Q: The target is a DUF6894 domain-containing protein from Bradyrhizobium: MKFYFDIKDDFFAAVDEDGVDLPGPEAAEREAIAMATSIARDVASAKGTQVFITVRNEKHPLLELSVTVARKALT

The starting nanobody, numbered sequentially, is: QWQLVESGGGLVQAGGSLRLSCTASGFTGTLLTTGWYRQTAGNEREWVAFIIRGSLKIYADSVKGRFTISRDNAKNTVYLQMNSLKPEDTAVYYCAAREDPDEPLSWGQGTPVTVSS

Predicted complex (target, then binder):
């Protein structure tokens, strides 16, 4: 089953044109969580970040999830 | 232990093009993330472009439409095609990759790119 992972944050957006073959929606959600957390770690800045992933099949969107890194300096 | 080996940097005039290459030497698995950062003097490294799971491509706003990231799985090589280069693109470009979400990024040595006006 082919799933597509569209990504956005405050500074960029990407549409997944290739997709990934996965066993089902539960695997696609786990994949989206892994992607979102990895992207947030890699692109986080001093201002923080919020990363959204929309999981689609070939016909329509299935879910959206987000990871937010909020930074507050205490010193 | 595998290593990232970069090539393709150099001097180019504004409006020109360069193609950077990054090969995961000694690696036989599948990388979660491979991509490029760049660093100008006195600044932190900034993210440029990534390939995630070998297929999903994301770009920083400053390079979108001008840079294209691509992958040759047979060669374990990721390319950054840089078109319409600007003096602001002058930086040391670093390849970065990770195998698993739990791992820190592994870094290449850096390849300098200079864009003259």
């Amino acid at each position: 089953m082919k799933f597509y992972f569209d990504i956005k944050d405050d500074f960029f957006a990407a549409v997944d044109e290739d997709g990934v073959d996965l066993p089902g929606p539960e695997a696609a959600e786990r994949e989206a969580i892994a992607m979102a957390t990895s992207i947030a770690r890699d692109v986080a800045s001093a201002k923080g970040t919020q990363v959204f992933i929309t999981v689609r099949n070939e016909k329509h969107p299935l879910l959206e999830l987000s990871v937010t890194v909020a930074r507050k300096a205490l010193t | 232990q595998w290593q990232l080996v970069e090539s393709g940097g150099g001097l180019v005039q504004a409006g020109g093009s360069l193609r950077l290459s990054c090969t995961a030497s000694g690696f036989t698995g599948t990388l979660l993330t491979t991509g490029w950062y760049r660093q100008t003097a006195g600044n932190e490294r900034e993210w440029v472009a990534f390939i995630i799971r070998g297929s999903l491509k994301i770009y920083a706003d400053s390079v979108k439409g001008r840079f294209t990231i691509s992958r040759d799985n047979a060669k374990n090589t990721v390319y950054l095609q840089m078109n319409s280069l600007k003096p602001e693109d002058t930086a040391v470009y670093y390849c970065a990759a990770r195998e698993d979400p739990d791992e820190p990024l592994s870094w290449g040595q850096g390849t300098p790119v200079t864009v003259s006006s």

A: All structures and binding outcomes here are computed predictions, and none has been measured.

Q: True or false: the binder swap Pro101Phe changes binding very little.

A: False; predicted binding improves greatly. This CDR3 position keeps its backbone hydrogen bond to target Arg41, while the new ring lies against Ala34, Met35 and Ser38, probably burying more of that helix. This becomes the working design.

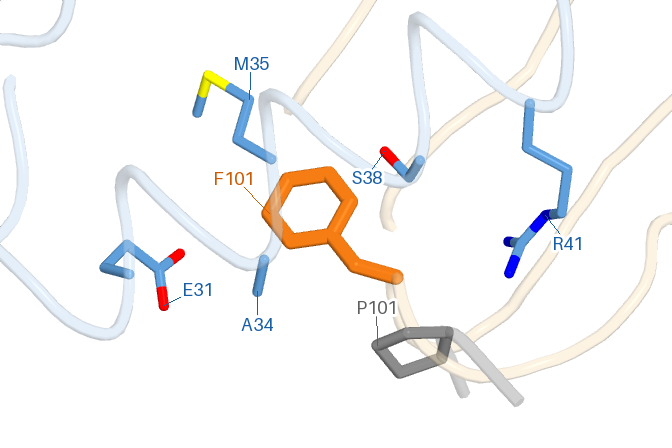
Pro101Phe, with the old side chain gray and the new orange, beside target Ala34, Met35, Ser38 and Arg41 in blue. Throughout, dashed lines are the polar contacts of just the one model drawn; the text follows the consensus of the predictions, so the two can differ.

Q: In what direction, if any, would Arg98His move binding?

A: Downward, by prediction, so Arg98 stays. In CDR3, it forms a salt bridge with target Asp42 but sits near positive Arg41. Histidine instead hydrogen-bonds to both and to Ser38, so the contacts don't clearly explain the drop.

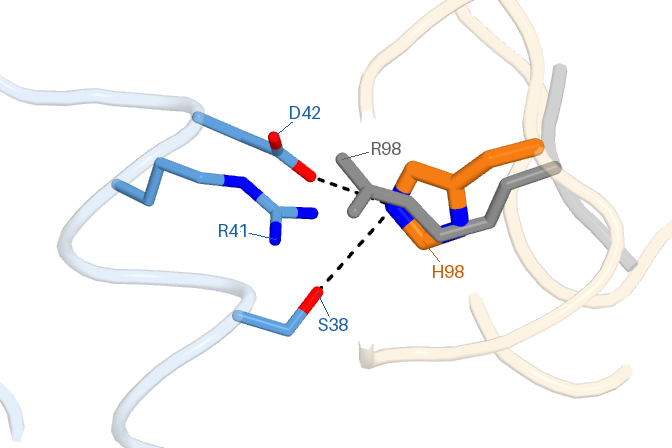
Arg98His beside target Ser38, Arg41 and Asp42.

Q: What happens to binding in the Gly54Lys/Lys57Ala variant?

A: It is predicted to rise, and both CDR2 swaps join the working design. Glycine has no lasting contact, whereas Lys54 rests against target Asp18, and the backbones of binder residues 54 and 55 gain hydrogen bonds to it. Position 57 only grazes target Ala14 either way. Neither swap can be credited alone.

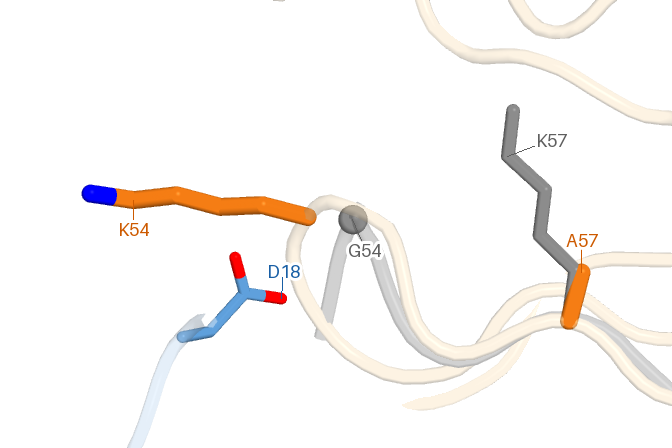
Gly54Lys/Lys57Ala with target Asp18.

Q: How would you characterise the effect of Leu32Lys/Thr34Met?

A: Neutral: modelled binding is about the same, and neither CDR1 swap is kept. Neither old residue holds a steady contact, nor does Met34. Lys32 gains a salt bridge to target Glu31, perhaps offset by binder Lys54 losing its backbone bond to target Asp18.

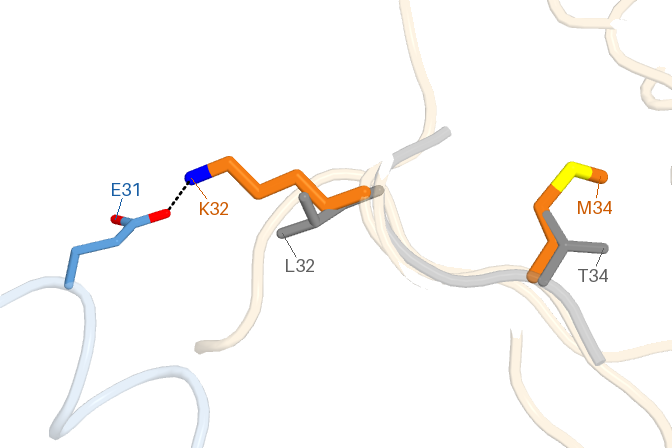
Leu32Lys/Thr34Met with target Glu31.

Q: Is binding gained or reduced with Leu56Ile?

A: Reduced, in the prediction, so leucine stays. From CDR2, it touches target Ile7, Ala14 and Asp16. Isoleucine loses Ala14, and binder Lys54 loses its backbone bond to target Asp18. Branching nearer the backbone may fit less well in this version of the loop.

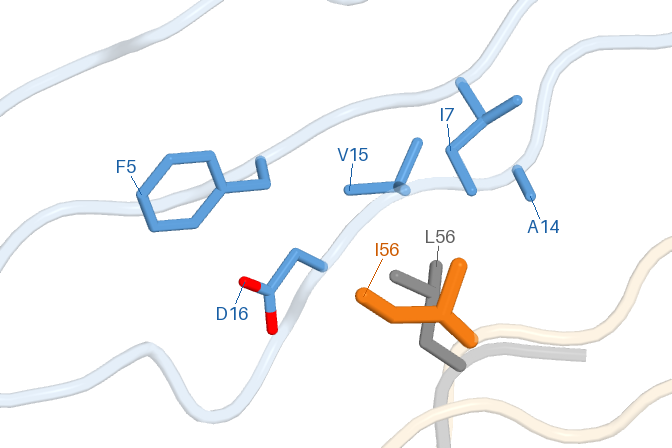
Leu56Ile beside target Ile7, Ala14 and Asp16.

Q: True or false: against the working design, Arg53Val/Leu56Lys/Phe101Tyr/Glu103Trp changes binding very little.

A: False; computed binding deteriorates sharply, and the variant is dropped. It cannot be placed reliably, so its contacts are unknown. Possible causes include removing Arg53's salt bridge to target Glu31 and putting a charge beside nonpolar target Ile7.

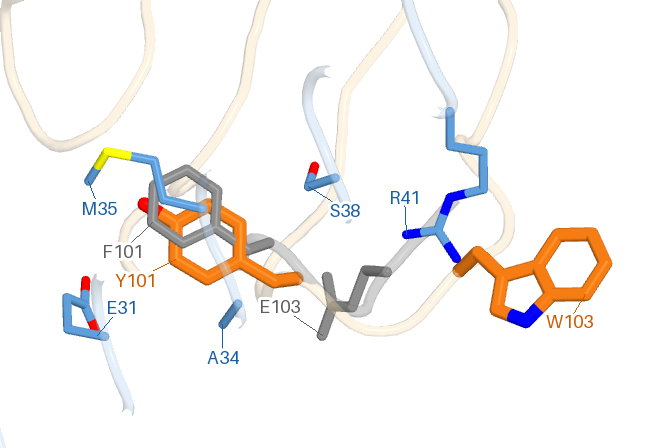
Phe101Tyr/Glu103Trp with target Ala34, Met35, Ser38 and Arg41.

Q: Which way, if any, would Ile52Met/Ser55Lys/Ile58Val/Leu105Tyr move binding?

A: Downward, as modelled, so the working design stands. Position 52 shifts from target Ile39 to Met35, and Lys55 loses serine's side-chain bond to target Asp18. The smaller Val58 keeps target Phe12 but loses Ile7 and Ile39. These losses may outweigh Tyr105's new hydrogen bond to target Asp42.

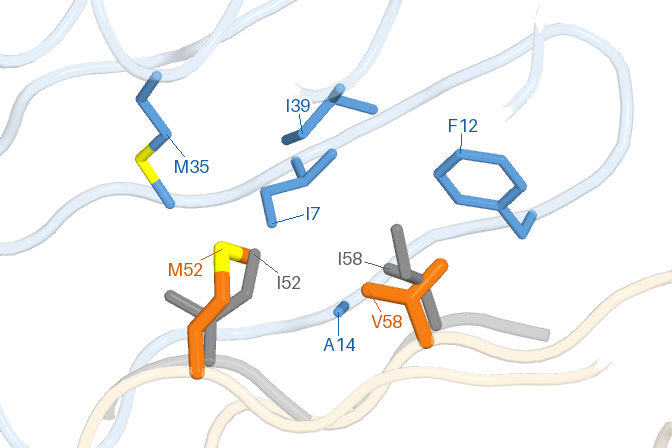
Ile52Met/Ile58Val with target Ile7, Phe12, Met35 and Ile39.

Q: What happens with Lys54Arg/Leu56Tyr/Arg98His/Phe101Ile?

A: Predicted binding falls steeply, and nothing is kept. No dependable arrangement emerges. Tyrosine may crowd leucine's site by target Ile7, and isoleucine may cover the target helix less well than phenylalanine.

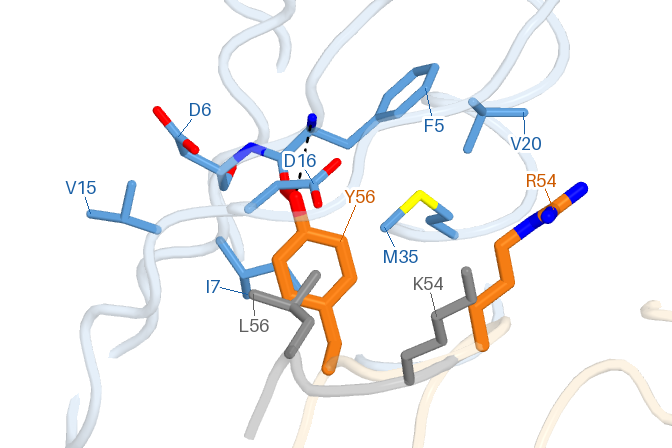
Lys54Arg/Leu56Tyr with target Phe5, Ile7, Asp16 and Val20.

Q: Characterise the effect of Ser55Met/Leu56Lys/Phe101Ile/Glu103Asp.

A: Very unfavourable: expected binding suffers badly, so these are discarded. The new contacts are uncertain, but the variant removes both the hydroxyl bonded to target Asp18 and the ring on the helix, and puts a charge where leucine meets target Ile7.

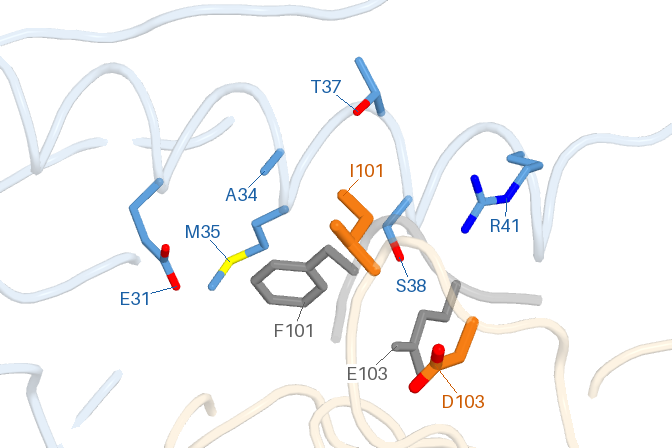
Phe101Ile/Glu103Asp, laid onto the earlier design's pose, with target Ala34, Met35, Ser38 and Arg41.

Q: Is binding gained or reduced with Lys54His/Phe101Leu?

A: Greatly reduced, by prediction, and neither is kept. Position 54 moves from target Asp18 to Val20. Leu101 touches target Ala34, Thr37 and Ser38 but loses Met35 and the bond to Arg41. Other contacts change too, suggesting that the binder sits differently.

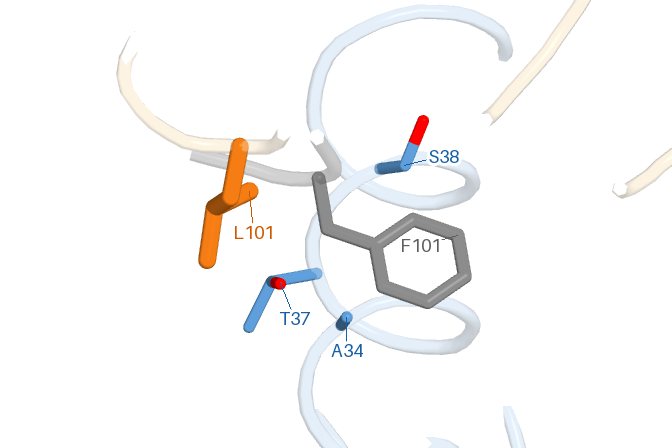
Phe101Leu, with the old binder laid onto the new pose, beside target Ala34, Thr37 and Ser38.

Q: True or false: Leu32Lys/Arg53Leu/Leu56Ile/Arg98Ala changes binding very little.

A: False; predicted binding improves, and all four enter the working design. Lys32 takes over Arg53's salt bridge to target Glu31, while Leu53 meets target Met35. Ile56 now reaches target Phe5 as well as Ile7, Ala14 and Asp16. Ala98 gives up the salt bridge to target Asp42 but removes a positive charge near Arg41. Since Leu56Ile alone is unfavourable, the swaps may depend on one another.

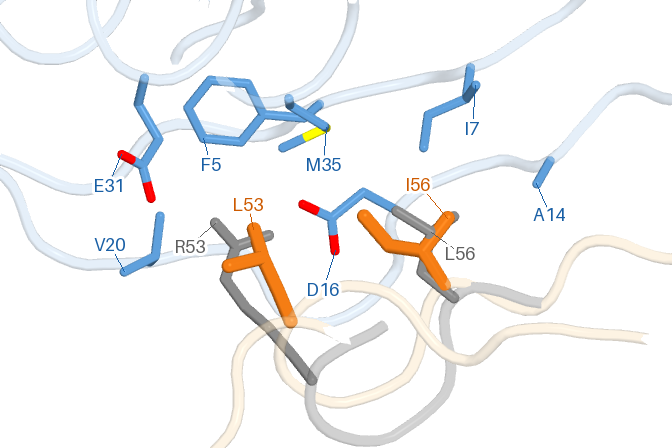
Arg53Leu/Leu56Ile with target Phe5, Ile7, Glu31 and Met35.

Q: In what direction, if any, would Ile58Tyr/Phe101Asn move binding?

A: Far downward, as computed, so both are rejected. The placement is too uncertain to give new contacts. Polar asparagine probably replaces the ring poorly at target Ala34 and Met35, and tyrosine may be too bulky beside target Phe12.

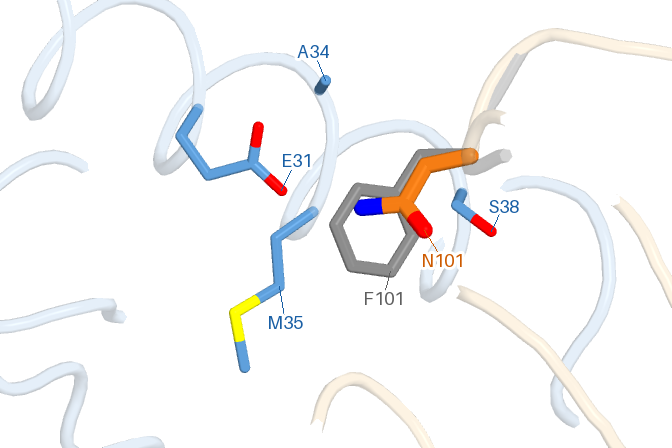
Phe101Asn with target Glu31, Ala34, Met35 and Ser38.

Q: What happens in the Phe50Leu/Leu53Gln/Ile56Leu/Asp102Leu variant?

A: Binding is expected to fall, so the working design stands. Leu50 loses phenylalanine's contact with target Asp42 and only brushes Val43, while Leu56 trades target Phe5 for Val15. Gln53 adds a hydrogen bond to target Glu31 and Leu102 reaches target Ala34 and Thr37, apparently without compensating.

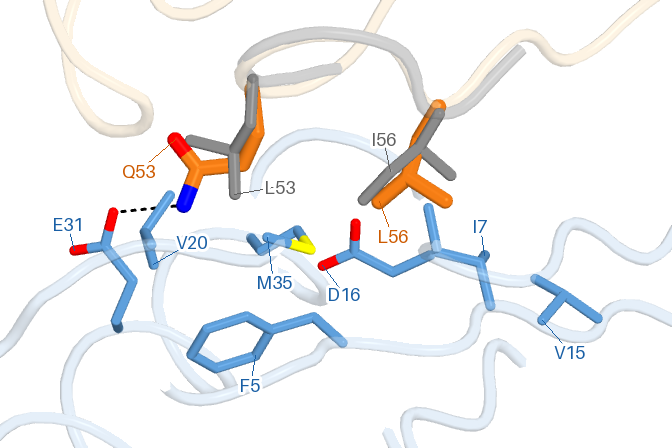
Leu53Gln/Ile56Leu with target Phe5, Val15, Glu31 and Met35.

Q: How would you characterise Lys32Arg/Leu53Val/Ser55Phe/Ile56Glu?

A: Strongly unfavourable for predicted binding, so none is kept. With no trustworthy complex, the cause is a guess. Glutamate would bring negative charge near target Asp16 and nonpolar Phe5 and Ile7, and Phe55 lacks the hydroxyl that bonds to target Asp18.

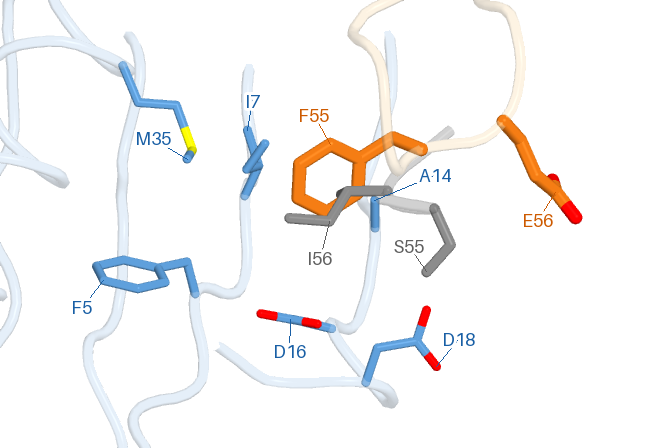
Ser55Phe/Ile56Glu with target Phe5, Ile7, Asp16 and Asp18.

Q: Is binding gained or reduced with Ile56Val/Ala57Gly/Tyr59Asp/Glu103Ile?

A: Reduced, as modelled, and the variant is set aside. The shorter Val56 no longer reaches target Phe5, and position 103 loses its backbone bond to target Arg41; either could contribute. Binder positions 57 and 59 remain on the fringe.

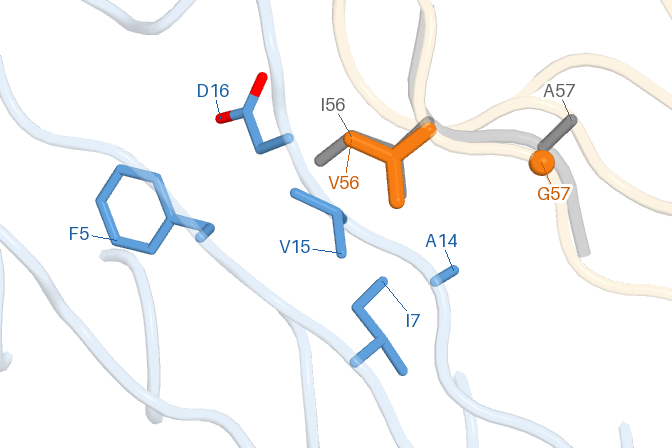
Ile56Val/Ala57Gly with target Phe5, Ile7, Ala14 and Asp16.

Q: True or false: Lys54His/Tyr59Asp/Phe101Thr/Leu105Lys changes binding very little.

A: False; predicted binding deteriorates greatly, and nothing carries forward. Thr101 hydrogen-bonds to target Glu31 but loses Ser38 and Arg41. Lys105 turns leucine's contact with target Asp42 into a salt bridge, though near positive Arg41, and His54 adds a bond to target Asp16. These polar gains seemingly cannot repay the losses.

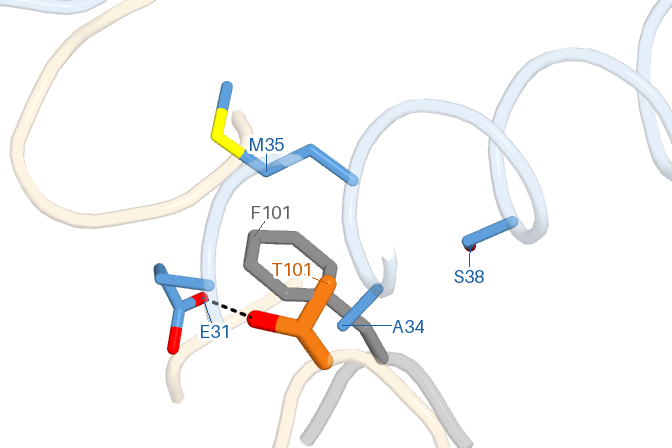
Phe101Thr with target Glu31, Ala34, Met35 and Ser38.

Q: Which design is best overall?

A: The one carrying Leu32Lys/Arg53Leu/Gly54Lys/Leu56Ile/Lys57Ala/Arg98Ala/Pro101Phe, predicted to bind far better than the start: QWQLVESGGGLVQAGGSLRLSCTASGFTGTLKTTGWYRQTAGNEREWVAFIILKSIAIYADSVKGRFTISRDNAKNTVYLQMNSLKPEDTAVYYCAAAEDFDEPLSWGQGTPVTVSS

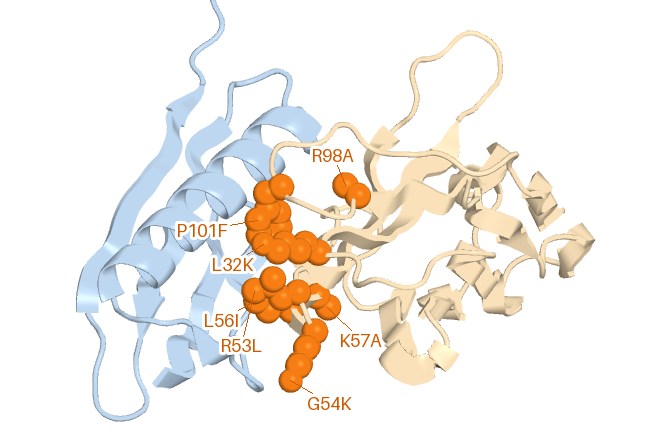
The final complex, with the target pale blue, the binder pale orange and the changed side chains as orange spheres.

Q: What does this target want from a binder?

A: The predictions most clearly favour phenylalanine at binder position 101, against the target helix at Ala34, Met35 and Ser38. Every variant replacing it fares far worse, though each carries other swaps too.

They also favour nonpolar CDR2 side chains: Ile52, Leu53, Ile56 and Ile58 together cover target Phe5, Ile7, Phe12 and Met35, with leucine or isoleucine preferred at 56 apparently according to its neighbours. Binder Tyr37, Trp47, Phe50 and Leu105 hold the patch around target Asp42 and Val43. On the acidic edge, binder Lys32 pairs with target Glu31, while binder Lys54 and Ser55 meet target Asp18. A salt bridge from binder position 98 seems dispensable.

The predictions argue against Arg98His and, on the weaker evidence of combined swaps, against charged or aromatic residues at binder position 56, bulky ones at 55, and smaller ones at 50, 56 or 58.